Substitutions in a minibinder against a helix-turn-helix regulator

The target is a helix-turn-helix transcriptional regulator from Lactobacillaceae, possibly a single domain of it.

Target sequence: MPNCTSATAQRCPATQLLQAISGKWKAVILYRFTQQSEWHFGALNASISPCPTRMLARQLAALCADGFIQKRILSNQPLATIYRLTARGETLVPVIQAIAATQESELNI

Starting binder: SLIERLRRQNEDQRGAVEDMEKELREIKDPKERERFIELLRLEKAIQALIRRALRRELREAAQ

All structures and binding outcomes here are computed predictions, and none comes from an experiment.

How do the binder substitutions p.Ala16Ile, p.Leu42Tyr and p.Lys44His affect the starting design, our first reference?

Prediction: They are predicted to destabilize the complex. In the reference, binder Leu42 nestles among target Ala27, Tyr31, Ile99 and Ala100, Ala16 meets target Lys24, and Lys44 grazes target Glu104. Larger side chains at 16 and 42 may not fit, though the variant cannot be placed reliably. Only improvements replace the reference, so these substitutions are dropped.

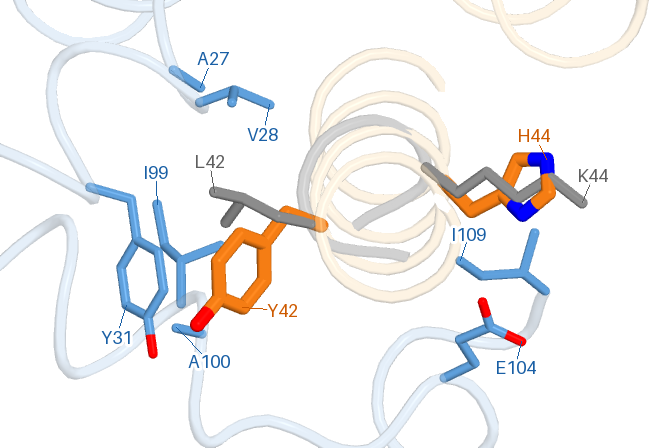
Binder p.Leu42Tyr and p.Lys44His are overlaid on the reference pose near target Tyr31, Ile99 and Glu104, with old side chains gray, new ones orange and target residues blue. The close-ups each come from a single predicted structure, whose polar contacts are dashed; the text counts only contacts that most of the models share.

What follows from p.Ala16Ser, p.Arg41Glu and p.Glu43Ala?

Prediction: The complex is predicted to be destabilized, and its geometry is uncertain. Binder Arg41 originally hydrogen-bonds to the target backbone at Ala100 and Thr102, as Glu43 does at Val28. Neither replacement can bond in the same way, which may explain the loss. Serine also adds polarity beside target Lys24.

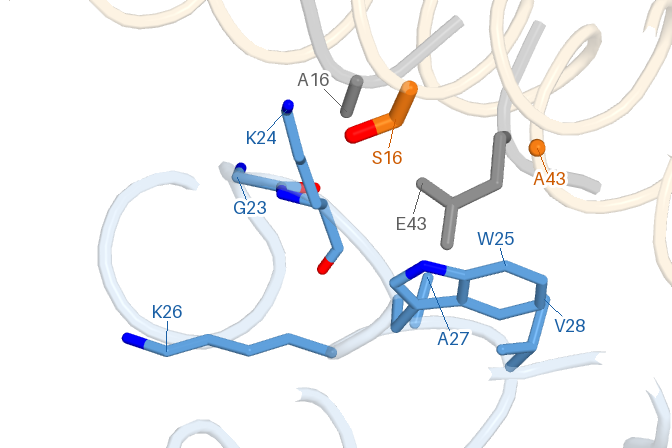
Binder p.Ala16Ser and p.Glu43Ala appear with target Lys24, Trp25 and Val28.

What does p.Met20Phe do alone?

Prediction: Predicted stability is essentially unchanged. Phenylalanine keeps methionine's contact with target Trp25 and also reaches Val28, while binder Glu43 loses its backbone hydrogen bond there. The gain and loss may cancel.

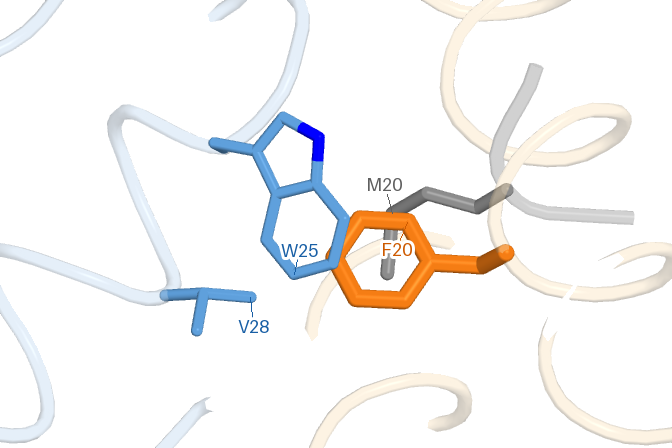
Binder p.Met20Phe is shown with target Trp25 and Val28.

How do p.Phe36Lys and p.Ala48Pro fare?

Prediction: The pair is predicted to destabilize the complex. Binder Phe36 lies against target Trp25 and Pro50, and Ala48 against target Leu107 and Ile109. The new contacts are unresolved, but charged lysine probably suits those rings poorly, and proline may distort the binder's second helix.

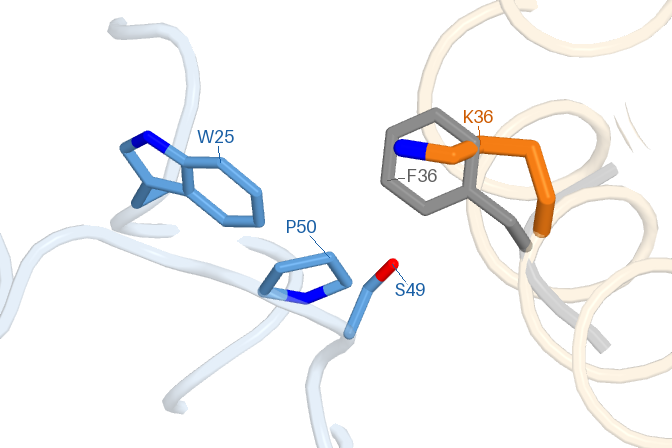
Binder p.Phe36Lys appears beside target Trp25, Ser49 and Pro50.

What about p.Met20Gln with p.Glu60Gln?

Prediction: The variant is predicted to leave stability about the same, although its placement is doubtful. Binder Met20 rests on target Trp25, while Glu60 only brushes target Asn3. Position 20 seems tolerant of both polar and aromatic replacements.

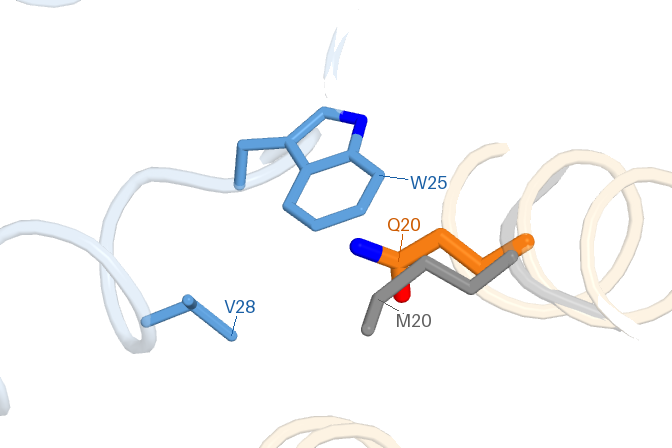
Binder p.Met20Gln is drawn with target Trp25 and Val28.

Does p.Glu60Asp change anything?

Prediction: Little change in stability is expected. The shorter acid gives up a marginal contact with target Asn3, which probably contributes little. Binder Glu43 again loses its hydrogen bond to target Val28 without evident cost.

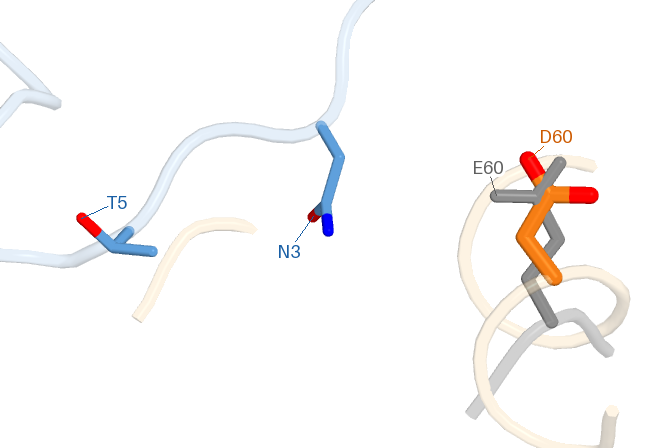
Binder p.Glu60Asp appears with target Asn3 and Thr5.

What is the effect of p.Glu43Ala, p.Leu49Ile and p.Ile50Leu?

Prediction: Together they are predicted to destabilize the complex, and no dependable pose emerges. Alanine removes the side chain that contacts target Val28. The other substitutions alter branching at binder Leu49, against target Ile99 and Leu107, and at Ile50, near target Leu18 and Ser22. Losing Glu43 is a plausible cause, but this variant does not isolate it.

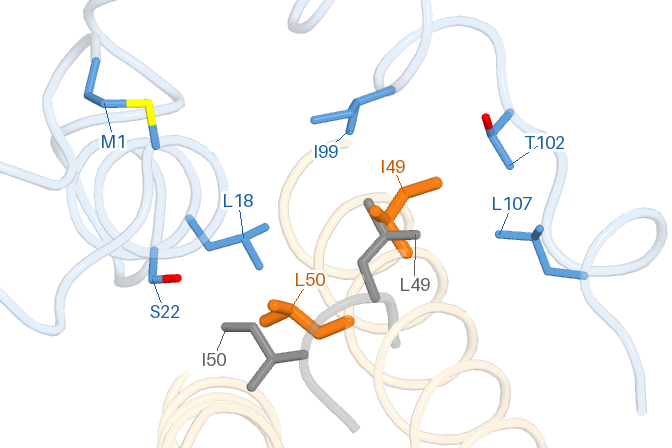
Binder p.Leu49Ile and p.Ile50Leu are shown with target Leu18, Ser22, Ile99 and Leu107.

How does a variant with p.Gln13Met, p.Lys44Arg and p.Ile46Val compare?

Prediction: It is predicted to stabilize the complex and becomes the reference. Binder Met13 trades a backbone hydrogen bond to target Gly23 for packing along Ser22 and Gly23. The smaller Val46 keeps target Ile21 and Ile99 but releases Ser22 and Ala27, and binder Arg44 remains peripheral. Binder Glu43 switches its backbone bond from target Val28 to Trp25. The helices may settle more comfortably against this target loop, though no single substitution can be credited.

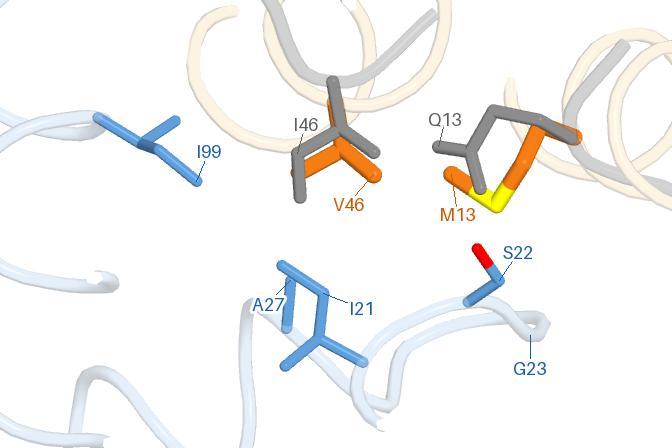
Binder p.Ile46Val and p.Gln13Met appear with target Ile21, Ser22, Gly23 and Ile99.

What happens with p.Leu6Gln and p.Gln9His?

Prediction: Destabilization is predicted. Binder Leu6 skims target Thr15, and Gln9 lies against target Gln19 and Ser22. A rigid histidine ring may fit less well there, but without a trustworthy pose the cause stays open.

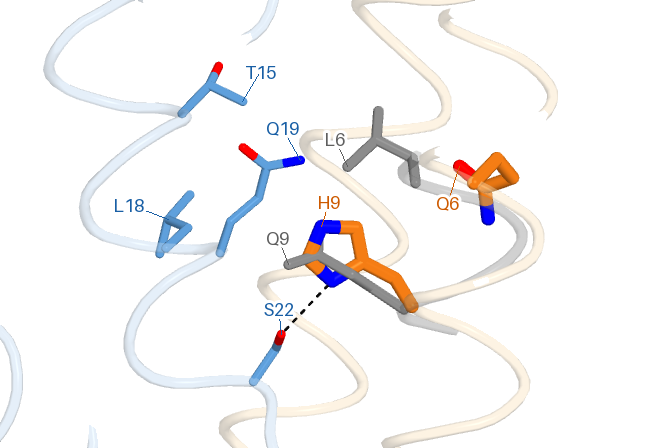
Binder p.Gln9His and p.Leu6Gln are drawn with target Thr15, Gln19 and Ser22.

Where do p.Asp19Ala, p.Glu23Ala and p.Arg44Tyr lead?

Prediction: They are predicted to destabilize the complex greatly, leaving its arrangement uncertain. Binder Asp19 forms a salt bridge with target Lys24, Glu23 touches target Pro50, and Arg44 hardly reaches the target. Removing two acids near a positively charged lysine is a likely contributor.

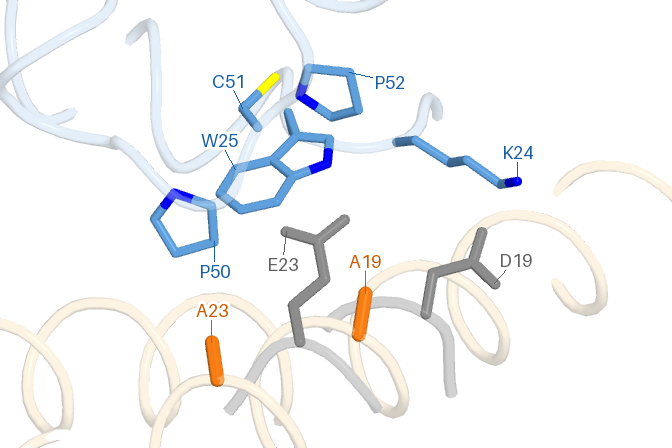
Binder p.Glu23Ala and p.Asp19Ala appear with target Lys24, Trp25 and Pro50.

What comes of p.Asp19Glu and p.Val46Tyr?

Prediction: A large destabilization is predicted, with no reliable placement. Glutamate keeps the charge facing target Lys24 but lengthens the side chain. Tyrosine may be the greater problem, putting a bulky ring where binder Val46 fits against target Ile21 and Ile99.

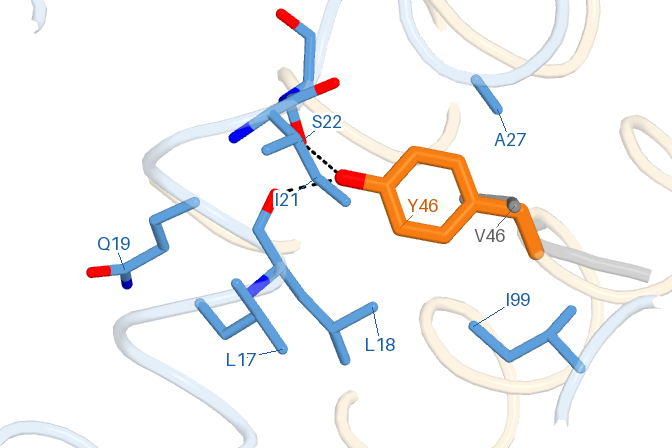
Binder p.Val46Tyr is shown among target Leu18, Ile21, Ser22 and Ile99.

How does the complex respond to p.Arg5Ser, p.Gly15Trp and p.Glu43Gly?

Prediction: It is predicted to be strongly destabilized. Binder Arg5 contacts target Gln19, Gly15 sits just within reach of target Lys24, and Glu43 bonds to the backbone of target Trp25. The variant's contacts are unclear, but glycine at 43 cannot make that side-chain bond and may loosen the helix.

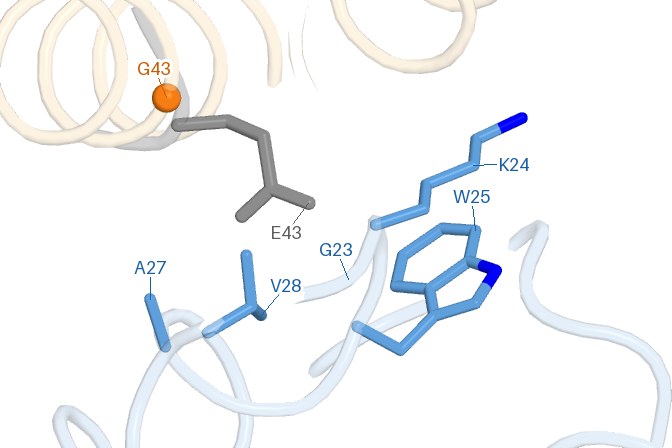
Binder p.Glu43Gly appears with target Lys24, Trp25 and Val28.

What does p.Gln9Leu do to this reference?

Prediction: Its predicted effect is about neutral, so it is not kept. Leucine retains target Gln19 and exchanges Ser22 for hydrophobic Leu18. Binder Glu23 moves from target Pro50 to a salt bridge with Lys24. These gains may be offset as binder Ile50 leaves target Leu18 and binder Glu38 loses a hydrogen bond to target Tyr31.

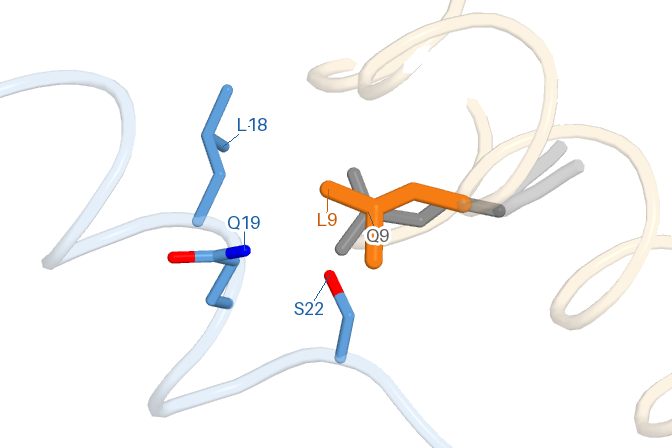
Binder p.Gln9Leu is drawn with target Leu18, Gln19 and Ser22.

What results from p.Leu2Ile and p.Leu39Phe?

Prediction: The pair is predicted to stabilize the complex greatly, and both enter the reference. Binder position 2 touches target Thr15 either way. Phe39 keeps target Val28 and Ile48 and exchanges Tyr31 for Trp25, suggesting that an aromatic ring fills this hydrophobic patch better. Binder Glu23 again switches to target Lys24, and Glu38 loses its bond to target Tyr31.

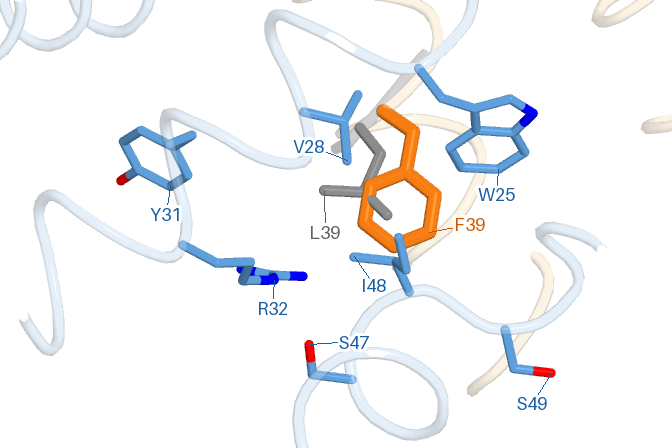
Binder p.Leu39Phe appears among target Trp25, Val28, Tyr31 and Ile48.

How do p.Phe39Gly and p.Ile50Gln compare with that reference?

Prediction: They are predicted to destabilize the complex severely. Glycine keeps only a faint contact with target Val28, abandoning Trp25 and Ile48. Binder Gln50 still meets target Leu18 and adds a hydrogen bond to Ser22, apparently too little to make up for the missing ring.

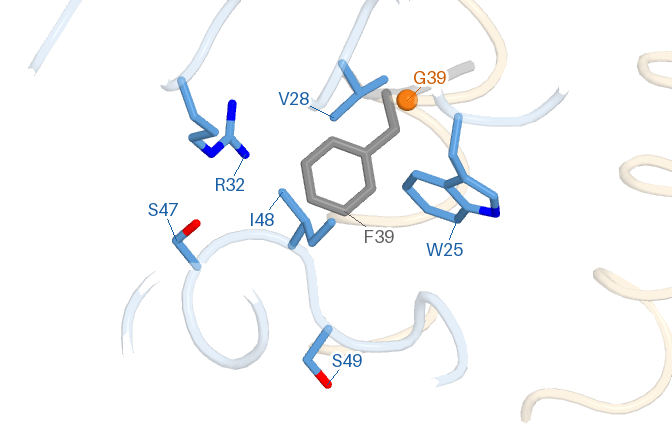
Binder p.Phe39Gly is shown with target Trp25, Val28 and Ile48.

What about p.Ala16Asp, p.Arg35Leu and p.Phe39Asn?

Prediction: This combination is predicted to destabilize the complex. Binder Asn39 still touches target Trp25 and Val28 and hydrogen-bonds to Arg32 and the Ile48 backbone. Binder Leu35 packs against target Ile48 and Ser49, where arginine makes only glancing contacts. Binder Asp16 bonds to the backbone of target Lys24, but Asp19 loses its salt bridge. The new polar bonds may not repay the loss of that bridge and of aromatic packing.

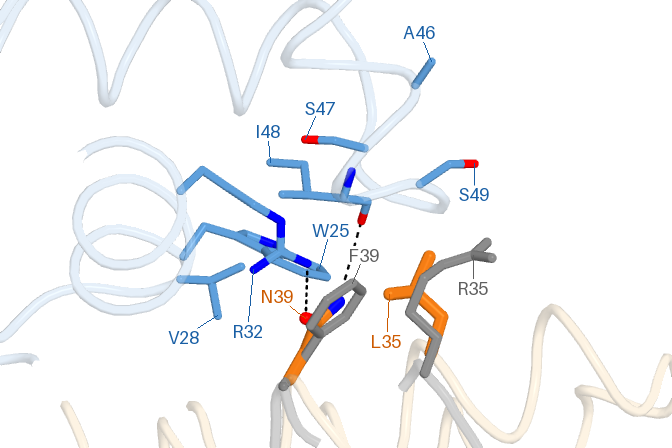
Binder p.Phe39Asn and p.Arg35Leu appear with target Trp25, Arg32, Ile48 and Ser49.

What does p.Glu43Ala do by itself?

Prediction: Strong destabilization is predicted. Alanine loses both the backbone hydrogen bond to target Trp25 and the packing against Val28. The binder shifts, separating its Gln9, Asp19 and Met20 from target Gln19, Lys24 and Trp25, respectively. Glu43 therefore appears to hold the wider interface in register.

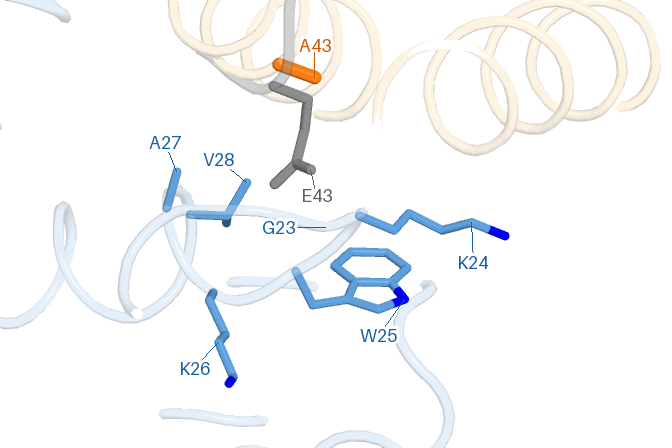
Binder p.Glu43Ala is drawn with target Lys24, Trp25 and Val28.

How does p.Gln9Leu fare with Ile2 and Phe39 in the binder?

Prediction: Here it is predicted to stabilize the complex, and it joins the reference. Leucine again exchanges target Ser22 for Leu18 while keeping Gln19. This time binder Ile50 stays on target Leu18, and binder Ala48 gains target Leu107. The value of a substitution seems to depend on which surrounding contacts survive.

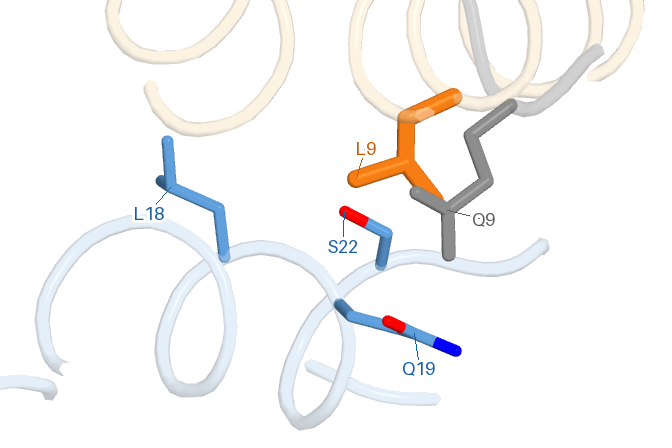
Binder p.Gln9Leu appears beside target Leu18, Gln19 and Ser22.

What is the outcome of p.Glu23Pro, p.Phe36Gly and p.Glu60Ala?

Prediction: The complex is predicted to be greatly destabilized. Binder positions 23 and 60 lose salt bridges to target Lys24 and Arg11, while Gly36 leaves target Trp25 and scarcely reaches Pro50. Proline and glycine may also weaken the helices. New contacts, including binder Ile27 on target Pro50, apparently do not compensate.

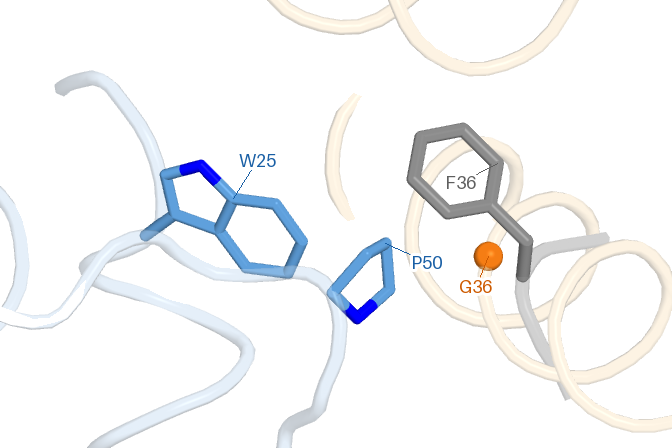
Binder p.Phe36Gly is shown with target Trp25 and Pro50.

The best design carries p.Leu2Ile, p.Gln9Leu, p.Gln13Met, p.Leu39Phe, p.Lys44Arg and p.Ile46Val. It is predicted to form a far more stable complex than the starting binder, with a confidently modelled interface.

Final binder: SIIERLRRLNEDMRGAVEDMEKELREIKDPKERERFIEFLRLERAVQALIRRALRRELREAAQ

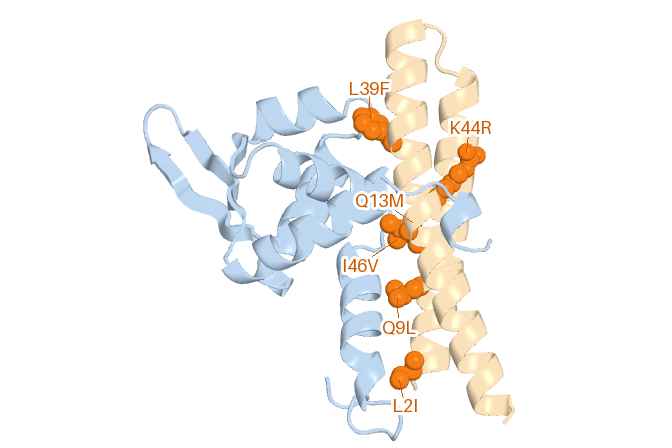
The whole final complex shows the target in pale blue and the binder in pale orange, with substituted side chains as orange spheres.

The predictions favor glutamate at binder position 43, bonded to the backbone of target Trp25, and phenylalanines at 36 and 39, covering target Trp25, Val28, Ile48 and Pro50. Aliphatic side chains at binder 42, 46, 48 and 49 suit the surface formed by target Ile21, Ala27, Ile99 and Leu107. Binder Leu9 and Ile50 share target Leu18, and binder Met13 lies along target Ser22 and Gly23. Acids at binder 19 and 23 pair with target Lys24, and those at 57 and 60 with target Arg11, while binder position 20 appears tolerant.

The clearest thing to avoid is removing binder Glu43. Variants with several substitutions also argue, less directly, against tyrosine at 42 or 46, glycine or polar residues at 36 or 39, loss of the acids facing target Lys24, and proline within either helix.